Reshaping a nanobody against a UBP-type domain

The surface this nanobody covers, on a UBP-type domain-containing protein, combines aromatic and aliphatic side chains with an arginine and several loops bearing acidic residues. None of these binders was made or assayed: both structures and outcomes are computed.

Target sequence: MSDDRAPADRWTVAADGGRPEGRTCSHTERAADGLGAFDGRGCEECVAAGSTWVHLRMCLVCGHVGCCDSSRGAHATAHYERSGHPLVRSVEPGETWAWCYTDEVFLLPAGP

Starting nanobody: EVQLVESGGGLVQAGGSLRLSCVASGITLSGTLMAWYRQPPGNERDWVATIADDQTKYADSVKGRFTVSRDNAKNTLYLQMNSLEPEDTATYYCWDTTNKIWGQGTLVTVSS

Folding the sequences together gives this model.
Amino acid sequence: MSDDRAPADRWTVAADGGRPEGRTCSHTERAADGLGAFDGRGCEECVAAGSTWVHLRMCLVCGHVGCCDSSRGAHATAHYERSGHPLVRSVEPGETWAWCYTDEVFLLPAGP
Amino acid sequence: EVQLVESGGGLVQAGGSLRLSCVASGITLSGTLMAWYRQPPGNERDWVATIADDQTKYADSVKGRFTVSRDNAKNTLYLQMNSLEPEDTATYYCWDTTNKIWGQGTLVTVSS
Repeated sequence: MSDDRAPADRWTVAADGGRPEGRTCSHTERAADGLGAFDGRGCEECVAAGSTWVHLRMCLVCGHVGCCDSSRGAHATAHYERSGHPLVRSVEPGETWAWCYTDEVFLLPAGP
Repeated sequence: EVQLVESGGGLVQAGGSLRLSCVASGITLSGTLMAWYRQPPGNERDWVATIADDQTKYADSVKGRFTVSRDNAKNTLYLQMNSLEPEDTATYYCWDTTNKIWGQGTLVTVSS
């Protein structure tokens, strides 16, 4: 079943001290309800172009799946640059972190 | 048993370089959000840098001088420190932000 917490309550800023304000993200409310679990699809742009990727990210705003910055296409970052959608998470097995491009902070799932 | 063990600290003259290592056992670093922190003498522990996969973030005070990286085959996190200044004197800790585990620290002393 989907997580029924308000979007802003699903993600917490990882303790990284990287901003003068510390550990806030003003964009966690942008995470969409109802995106569901990652379904194993590839980077959308790479699939369309017949290209390959290294690792995958999923946009928490719209569900776009793009490749990481180590990939030739860097499509997750390109998606942020075009859409302004500030939040992405890793969809690699065992990884639970997310990133806010705008606030430049890491996010982790909020505890139970 | 999960352990993080830092090494590579020592005495270095201002302007010099050091590379710190943090070797993990009992966990696999490739799936984790890892950070470096430092504690100057008589001060609180300060965040230095965070890495997850290929996404990195640095404190303003070290940006351009320090580089965080990791070698997943060796299960090791690195901090390359260049252009060291006396203000960089501290005990440096690696931190597994996902599993909330600290290393024991390695002392870096930068002499003028």

Numbering is sequential along each chain rather than by an antibody scheme, and residues are the binder's unless marked as the target's.

At the start, Leu33 in CDR1 and Thr50, Ala52 and Gln55 in CDR2 share a hydrophobic patch made of target Trp97, Trp99, Phe106 and Leu108. Also in CDR2, Asp53 and Asp54 form salt bridges with target Arg57, and Lys57 pairs with target Glu104. Each candidate is compared with the parent, the best design so far.

Ser30 to Gly, Leu33 to Phe and Asp54 to Asn together get a predicted call of much worse. In the parent, Leu33 rests against target Phe106 and Leu108, while Asp54 supplements its salt bridge with hydrogen bonds to target Asp69 and Ser70. The candidate cannot be placed reliably, so lost charge and added bulk are only possible explanations.

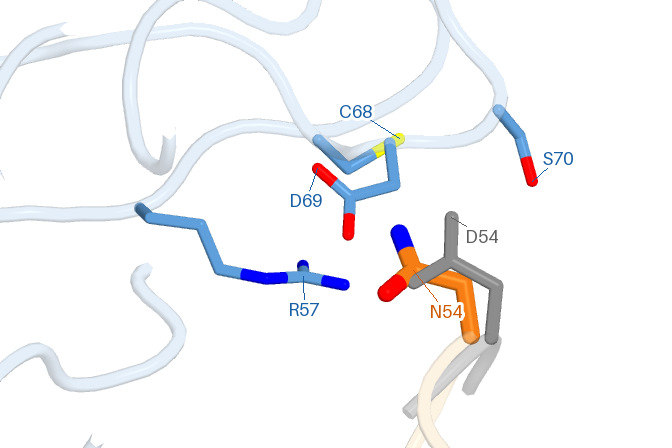
Asp54 to Asn, overlaid on the parent's pose, with the old side chain gray, the new one orange and target Arg57, Cys68, Asp69 and Ser70 blue. Dashes in these pictures mark polar contacts in a single prediction; the text goes by what most predictions agree on, which may be fewer bonds.

If Asp53 to Glu, Asp54 to His and Trp95 to Leu are introduced, the predicted verdict is severe impairment. No dependable pose emerges. Glutamate keeps the charge facing target Arg57 but lengthens its reach, and histidine gives it up. Trp95, in CDR3, has no steady target contact in the parent, though it might support the nanobody's fold.

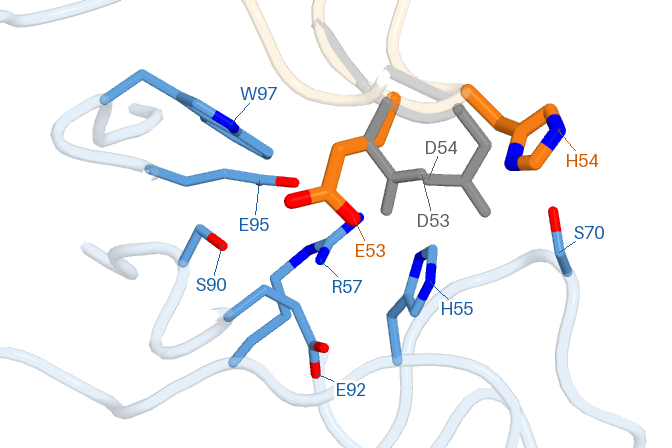
Asp53 to Glu and Asp54 to His, overlaid on the parent's pose near target His55, Arg57 and Ser70.

The mutant with Ile51 to Met, Thr97 to Trp and Thr98 to Asn honestly looks like a large step backward in the prediction. Ile51 only grazes target Phe106, and the CDR3 threonines lie lightly against target Leu108 and its surroundings. With the new placement uncertain, these faint contacts do not explain the loss.

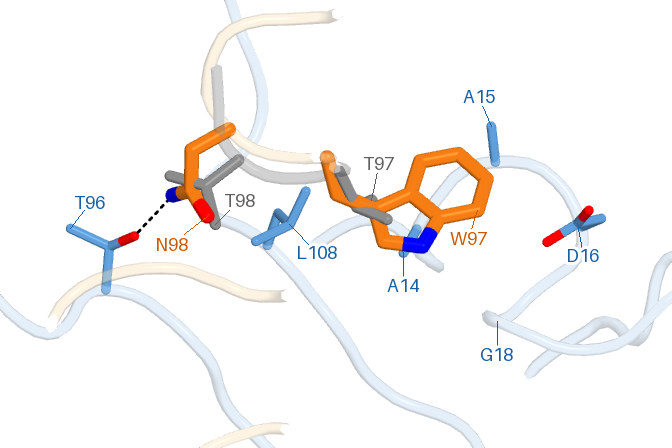
Thr97 to Trp and Thr98 to Asn, beside target Ala14, Ala15, Thr96 and Leu108.

Combining Leu33 to Ser, Asp53 to Ser and Thr97 to Val is expected to weaken binding greatly. There is no trustworthy pose to inspect, but small, neutral serine probably replaces neither leucine's cover of target Phe106 and Leu108 nor aspartate's attraction to target Arg57.

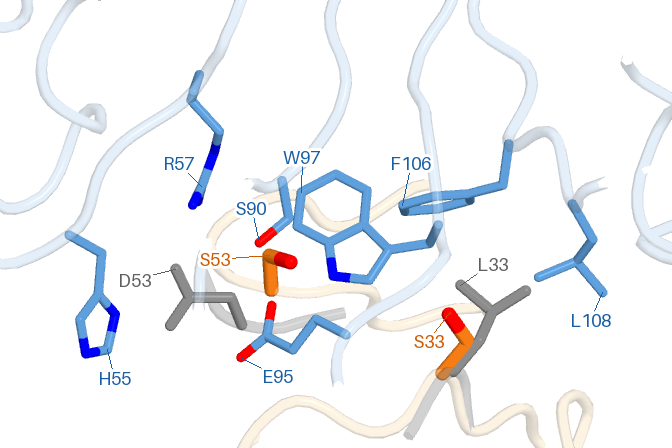
Asp53 to Ser and Leu33 to Ser, overlaid on the parent's pose near target His55, Arg57, Phe106 and Leu108.

Gly31 to Ile, Thr32 to Gln and Gln55 to Ile are predicted to benefit binding relative to the parent. Ile31 settles against target Gly94 and Glu95, which glycine hardly reaches, while position 32 still makes no lasting contact. Ile55 meets the same target Trp97, Trp99 and Phe106 as glutamine, and a wholly nonpolar side chain plausibly suits those rings better. No swap can be credited alone, and all three enter the new parent.

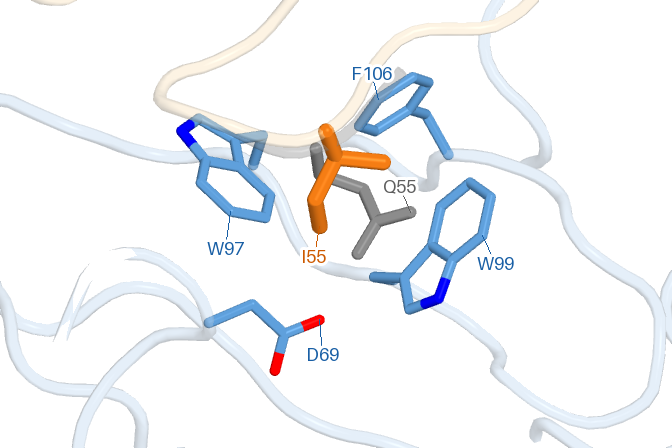
Gln55 to Ile, beside target Trp97, Trp99 and Phe106.

For Asp54 to Thr, Ile55 to Arg and Ala59 to Pro, the computed call is much worse. The candidate finds no convincing placement. Threonine cannot keep the salt bridge to target Arg57, arginine brings charge to the aromatic patch, and proline restricts the backbone at a position with no steady target contact. Any of these could contribute.

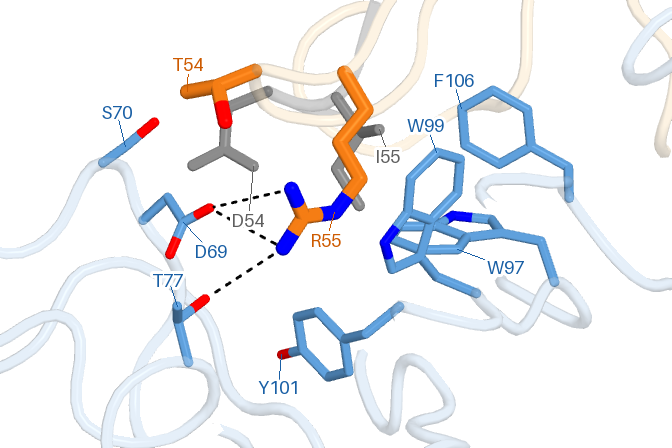
Ile55 to Arg and Asp54 to Thr, near target Asp69, Ser70, Trp97, Trp99 and Phe106.

If Ile31 to Lys, Ala59 to Thr and Thr97 to Tyr are introduced, the predicted verdict is improvement. Tyr97 lies against target Ala14, Ala15 and Leu108, which threonine only skims, and hydrogen-bonds to the backbone of target Ala15. Lys31 keeps contact with target Glu95 and bonds to the backbone of target Pro93. Either may help, whereas Thr59 has no persistent partner. This candidate becomes the parent.

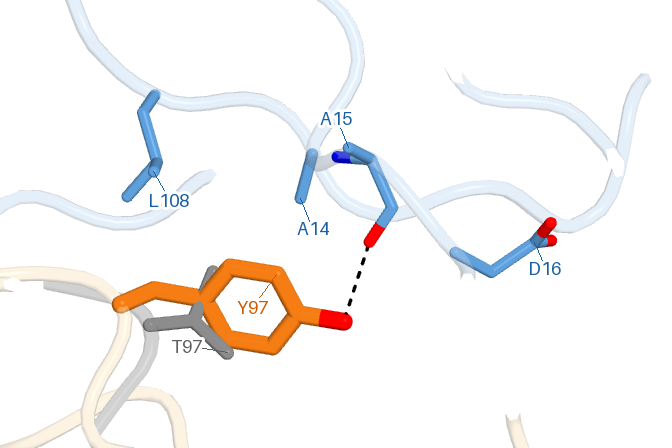
Thr97 to Tyr, beside target Ala14, Ala15, Asp16 and Leu108.

The mutant with Thr28 to Ile, Ser30 to Arg and Lys31 to Ile looks like an improvement in the model. Arg30 turns a glancing contact with target Glu95 into a salt bridge. Neither isoleucine engages the target steadily, and the bond to target Pro93 goes, but Gln32 now hydrogen-bonds to the backbone of target Gly94 and Thr96. CDR1 as a whole seems to fit this acidic loop better, and all three swaps carry forward.

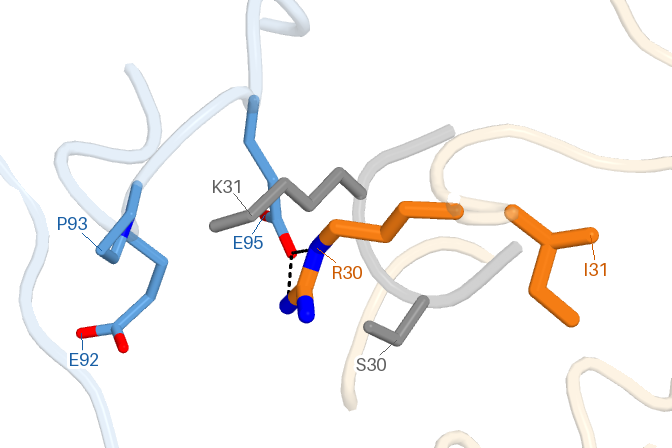
Ser30 to Arg and Lys31 to Ile, with the old binder overlaid on the new pose near target Glu92, Pro93 and Glu95.

Arg30 to Pro, Asp53 to Asn and Tyr97 to Asn are expected to weaken binding sharply. Proline forfeits the salt bridge to target Glu95, and Asn97 scarcely reaches target Ala14 and Leu108. Asn53 keeps its packing and hydrogen-bonds to target Arg57, but an amide cannot form an ion pair. The losses probably add up.

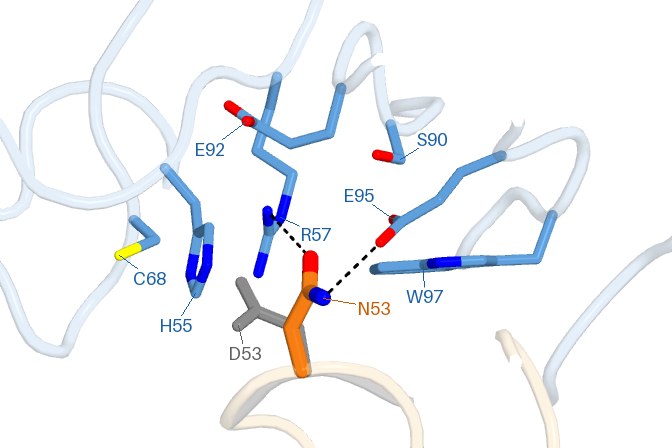
Asp53 to Asn, among target His55, Arg57, Glu95 and Trp97.

Relative to the parent, Arg30 to Tyr, Thr50 to Gln and Asp53 to Ala are predicted to be detrimental. The salt bridges from positions 30 and 53 disappear, leaving Ala53 against only target Trp97. Gln50 stays on target Phe106 and adds a hydrogen bond to the backbone of target Ala15, which may cushion the loss.

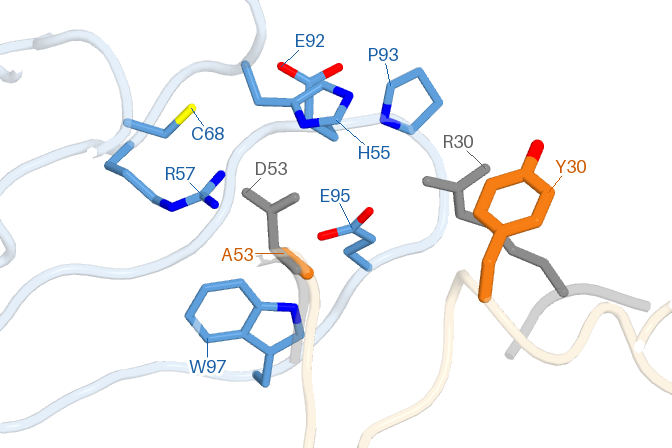
Asp53 to Ala and Arg30 to Tyr, near target His55, Arg57, Glu95 and Trp97.

Gln32 to Tyr, Tyr97 to Thr and Lys100 to Glu draw a predicted call of worse. Tyr32 bonds to target Thr96 but drops glutamine's link to target Gly94. Thr97 loses tyrosine's close packing and its bond to target Ala15. Position 100, in CDR3, has no steady contact either way, so the other swaps are the likelier causes.

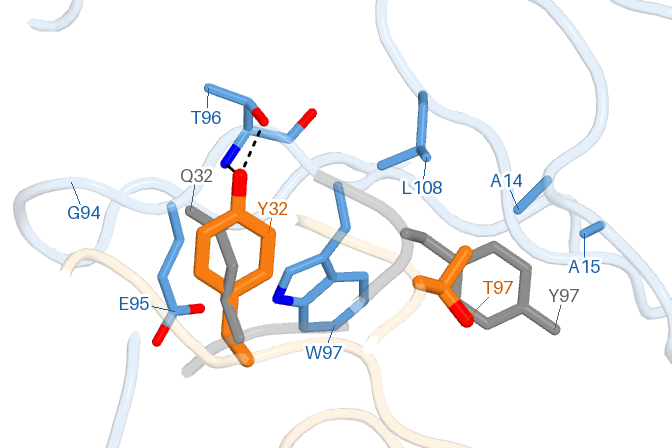
Gln32 to Tyr and Tyr97 to Thr, near target Ala14, Ala15, Gly94, Thr96 and Leu108.

If Leu33 to Gln, Asp53 to Pro and Asp54 to Pro go in, the computed verdict is heavy impairment. The model cannot settle on a pose. Consecutive prolines remove the acids facing target Arg57 and may distort CDR2, while glutamine puts a polar group where leucine covers the hydrophobic patch.

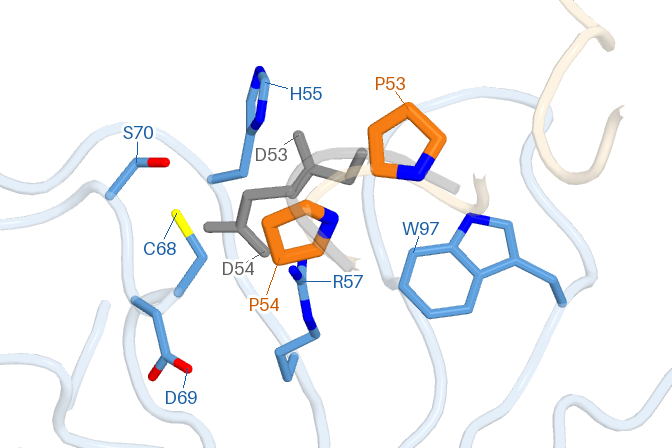
Asp53 to Pro and Asp54 to Pro, overlaid on the parent's pose near target His55, Arg57, Asp69 and Ser70.

Honestly, the mutant with Thr59 to Ala, Tyr97 to Val and Lys100 to Glu looks like a wash in the prediction. Valine trades tyrosine's contacts for one with target Asp16, and framework Tyr37 and Trp47 find new backbone hydrogen bonds in that same target loop. This rearrangement may compensate, suggesting that tyrosine is replaceable. Positions 59 and 100 remain unengaged, and the parent is kept.

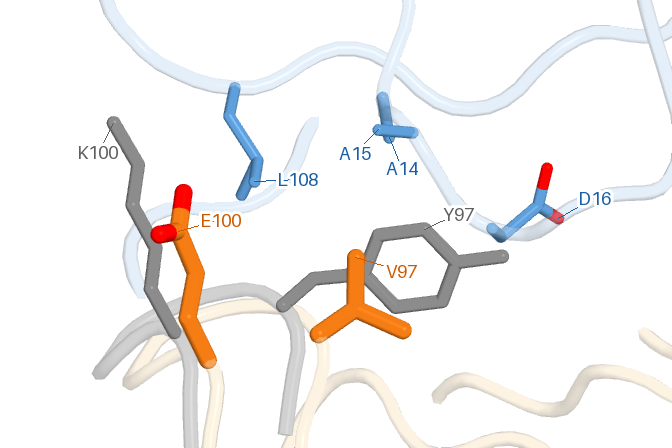
Tyr97 to Val and Lys100 to Glu, with target Ala14, Ala15, Asp16 and Leu108.

Leu33 to Phe, Ile51 to Leu and Asp53 to Ser are expected to weaken binding substantially. Phe33 keeps leucine's partners and also reaches target Ala14, but Arg30, Gln32 and Lys57 each lose some packing. Ser53 hydrogen-bonds to target His55 and Arg57 without a salt bridge. The missing charge, a shift caused by the larger ring, or both may be responsible.

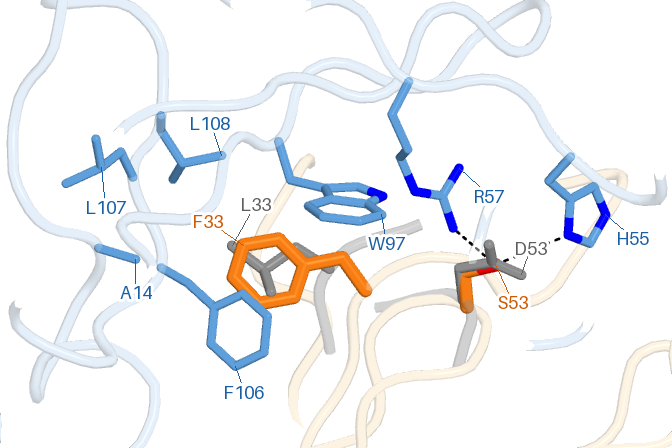
Leu33 to Phe and Asp53 to Ser, near target Ala14, His55, Arg57, Phe106 and Leu108.

Against the parent, Asp53 to Glu, Ile55 to Ala and Lys57 to Glu are predicted to be strongly detrimental. Lacking a credible pose, we can only infer why. The longer acid may fit poorly beside target Arg57, alanine covers less of the aromatic patch, and Glu57 reverses a charge that the parent pairs with target Asp16.

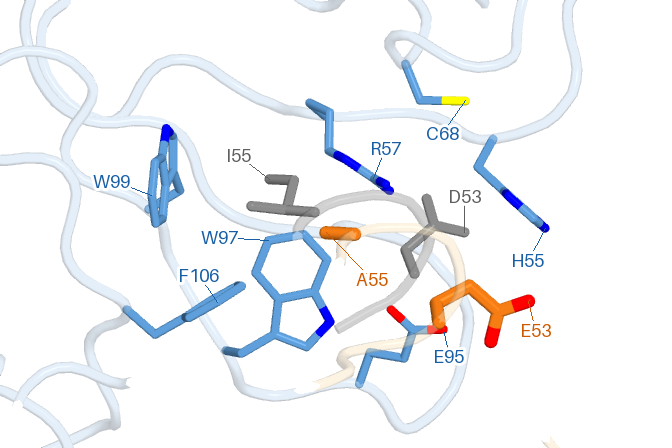
Asp53 to Glu and Ile55 to Ala, near target His55, Arg57, Trp97, Trp99 and Phe106.

For Arg30 to Ser, Tyr97 to Thr and Lys100 to Gln, the modelled call is worse. The salt bridge to target Glu95 goes, as do the bonds from Gln32 to the target backbone, although Ile31 regains contact with that loop. Thr97 holds on to target Leu108 alone. Both CDR1 and CDR3 appear to lose grip.

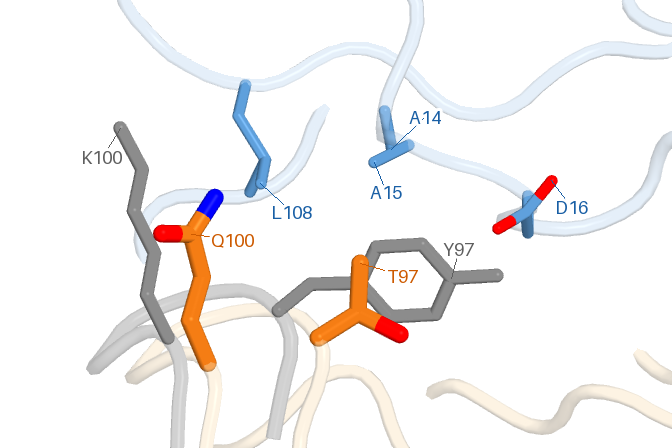
Tyr97 to Thr and Lys100 to Gln, with target Ala14, Ala15, Asp16 and Leu108.

If Ile31 to Leu, Gln32 to Lys and Tyr97 to Val are introduced, the predicted verdict is impairment. Leu31 gains contacts with target His55, Glu92, Glu95 and Trp97, but Lys32 loses glutamine's hydrogen bonds, and Arg30 switches from target Glu95 to target Glu92. Val97 makes only faint contact. Since an earlier candidate tolerates that valine, the rearranged CDR1 is the stronger suspect.

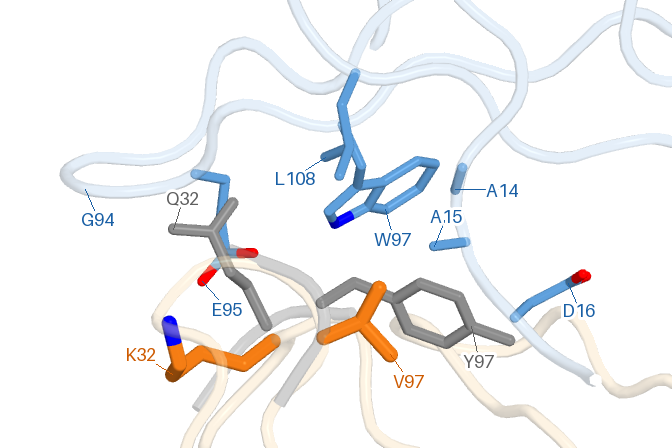
Tyr97 to Val and Gln32 to Lys, near target Ala14, Ala15, Gly94, Glu95 and Leu108.

The mutant with Leu33 to Ile, Asp54 to Asn and Lys57 to Arg looks, as modelled, like a big step backward. Ile33 keeps leucine's partners. Asn54 hydrogen-bonds to target Arg57 and Ser70 but loses the salt bridge and the bonds to the target backbone. The binder's new Arg57 pairs with target Glu104 instead of target Asp16 and leaves target Phe106. Even conservative swaps can apparently be costly where charge and geometry are closely matched.

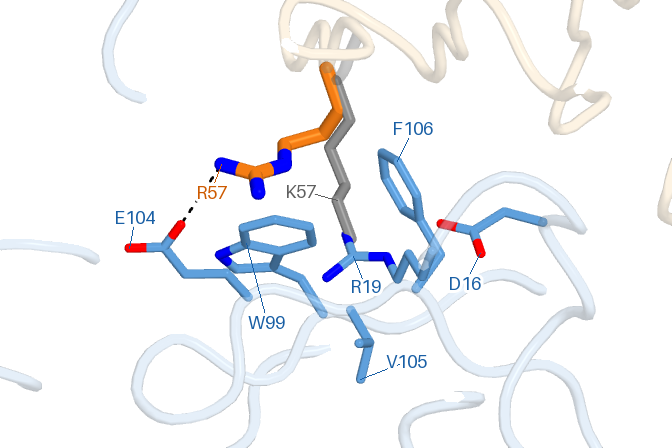
Lys57 to Arg, near target Asp16, Trp99, Glu104 and Phe106.

The best design overall carries Thr28 to Ile, Ser30 to Arg, Gly31 to Ile, Thr32 to Gln, Gln55 to Ile, Ala59 to Thr and Thr97 to Tyr. It is predicted to be far better than the start, and its interface is modelled with confidence.

Final sequence: EVQLVESGGGLVQAGGSLRLSCVASGIILRIQLMAWYRQPPGNERDWVATIADDITKYTDSVKGRFTVSRDNAKNTLYLQMNSLEPEDTATYYCWDYTNKIWGQGTLVTVSS

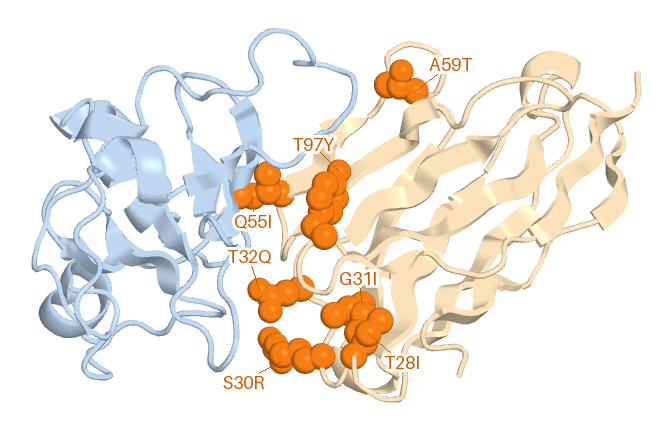
The whole final complex, with the target pale blue, the binder pale orange and side chains that differ from the start as orange spheres.

The predictions favor short acids at binder positions 53 and 54, both paired with target Arg57, with Asp54 also holding the backbone of target Asp69 and Ser70. Every candidate that changes either fares worse, though always alongside other swaps. Over the target's hydrophobic patch, they favor medium-sized aliphatic side chains, Leu33 and Ile55, supported by Thr50 and Ala52.

Around that core, they favor positive charges facing the target's acids, Arg30 at target Glu95 and Lys57 at target Asp16, and a side chain such as Gln32 that can bond to exposed backbone. Tyr97 supplies packing and a hydrogen bond at target Ala15, on a loop also held by framework Tyr37 and Trp47, although valine matches it in one combination.

The changes to avoid, as far as grouped swaps can show, are neutralizing or lengthening the aspartates, putting polar or very small residues at 33 or 55, enlarging 33 to an aromatic ring, and giving up the positive charge at 30 or the lysine at 57.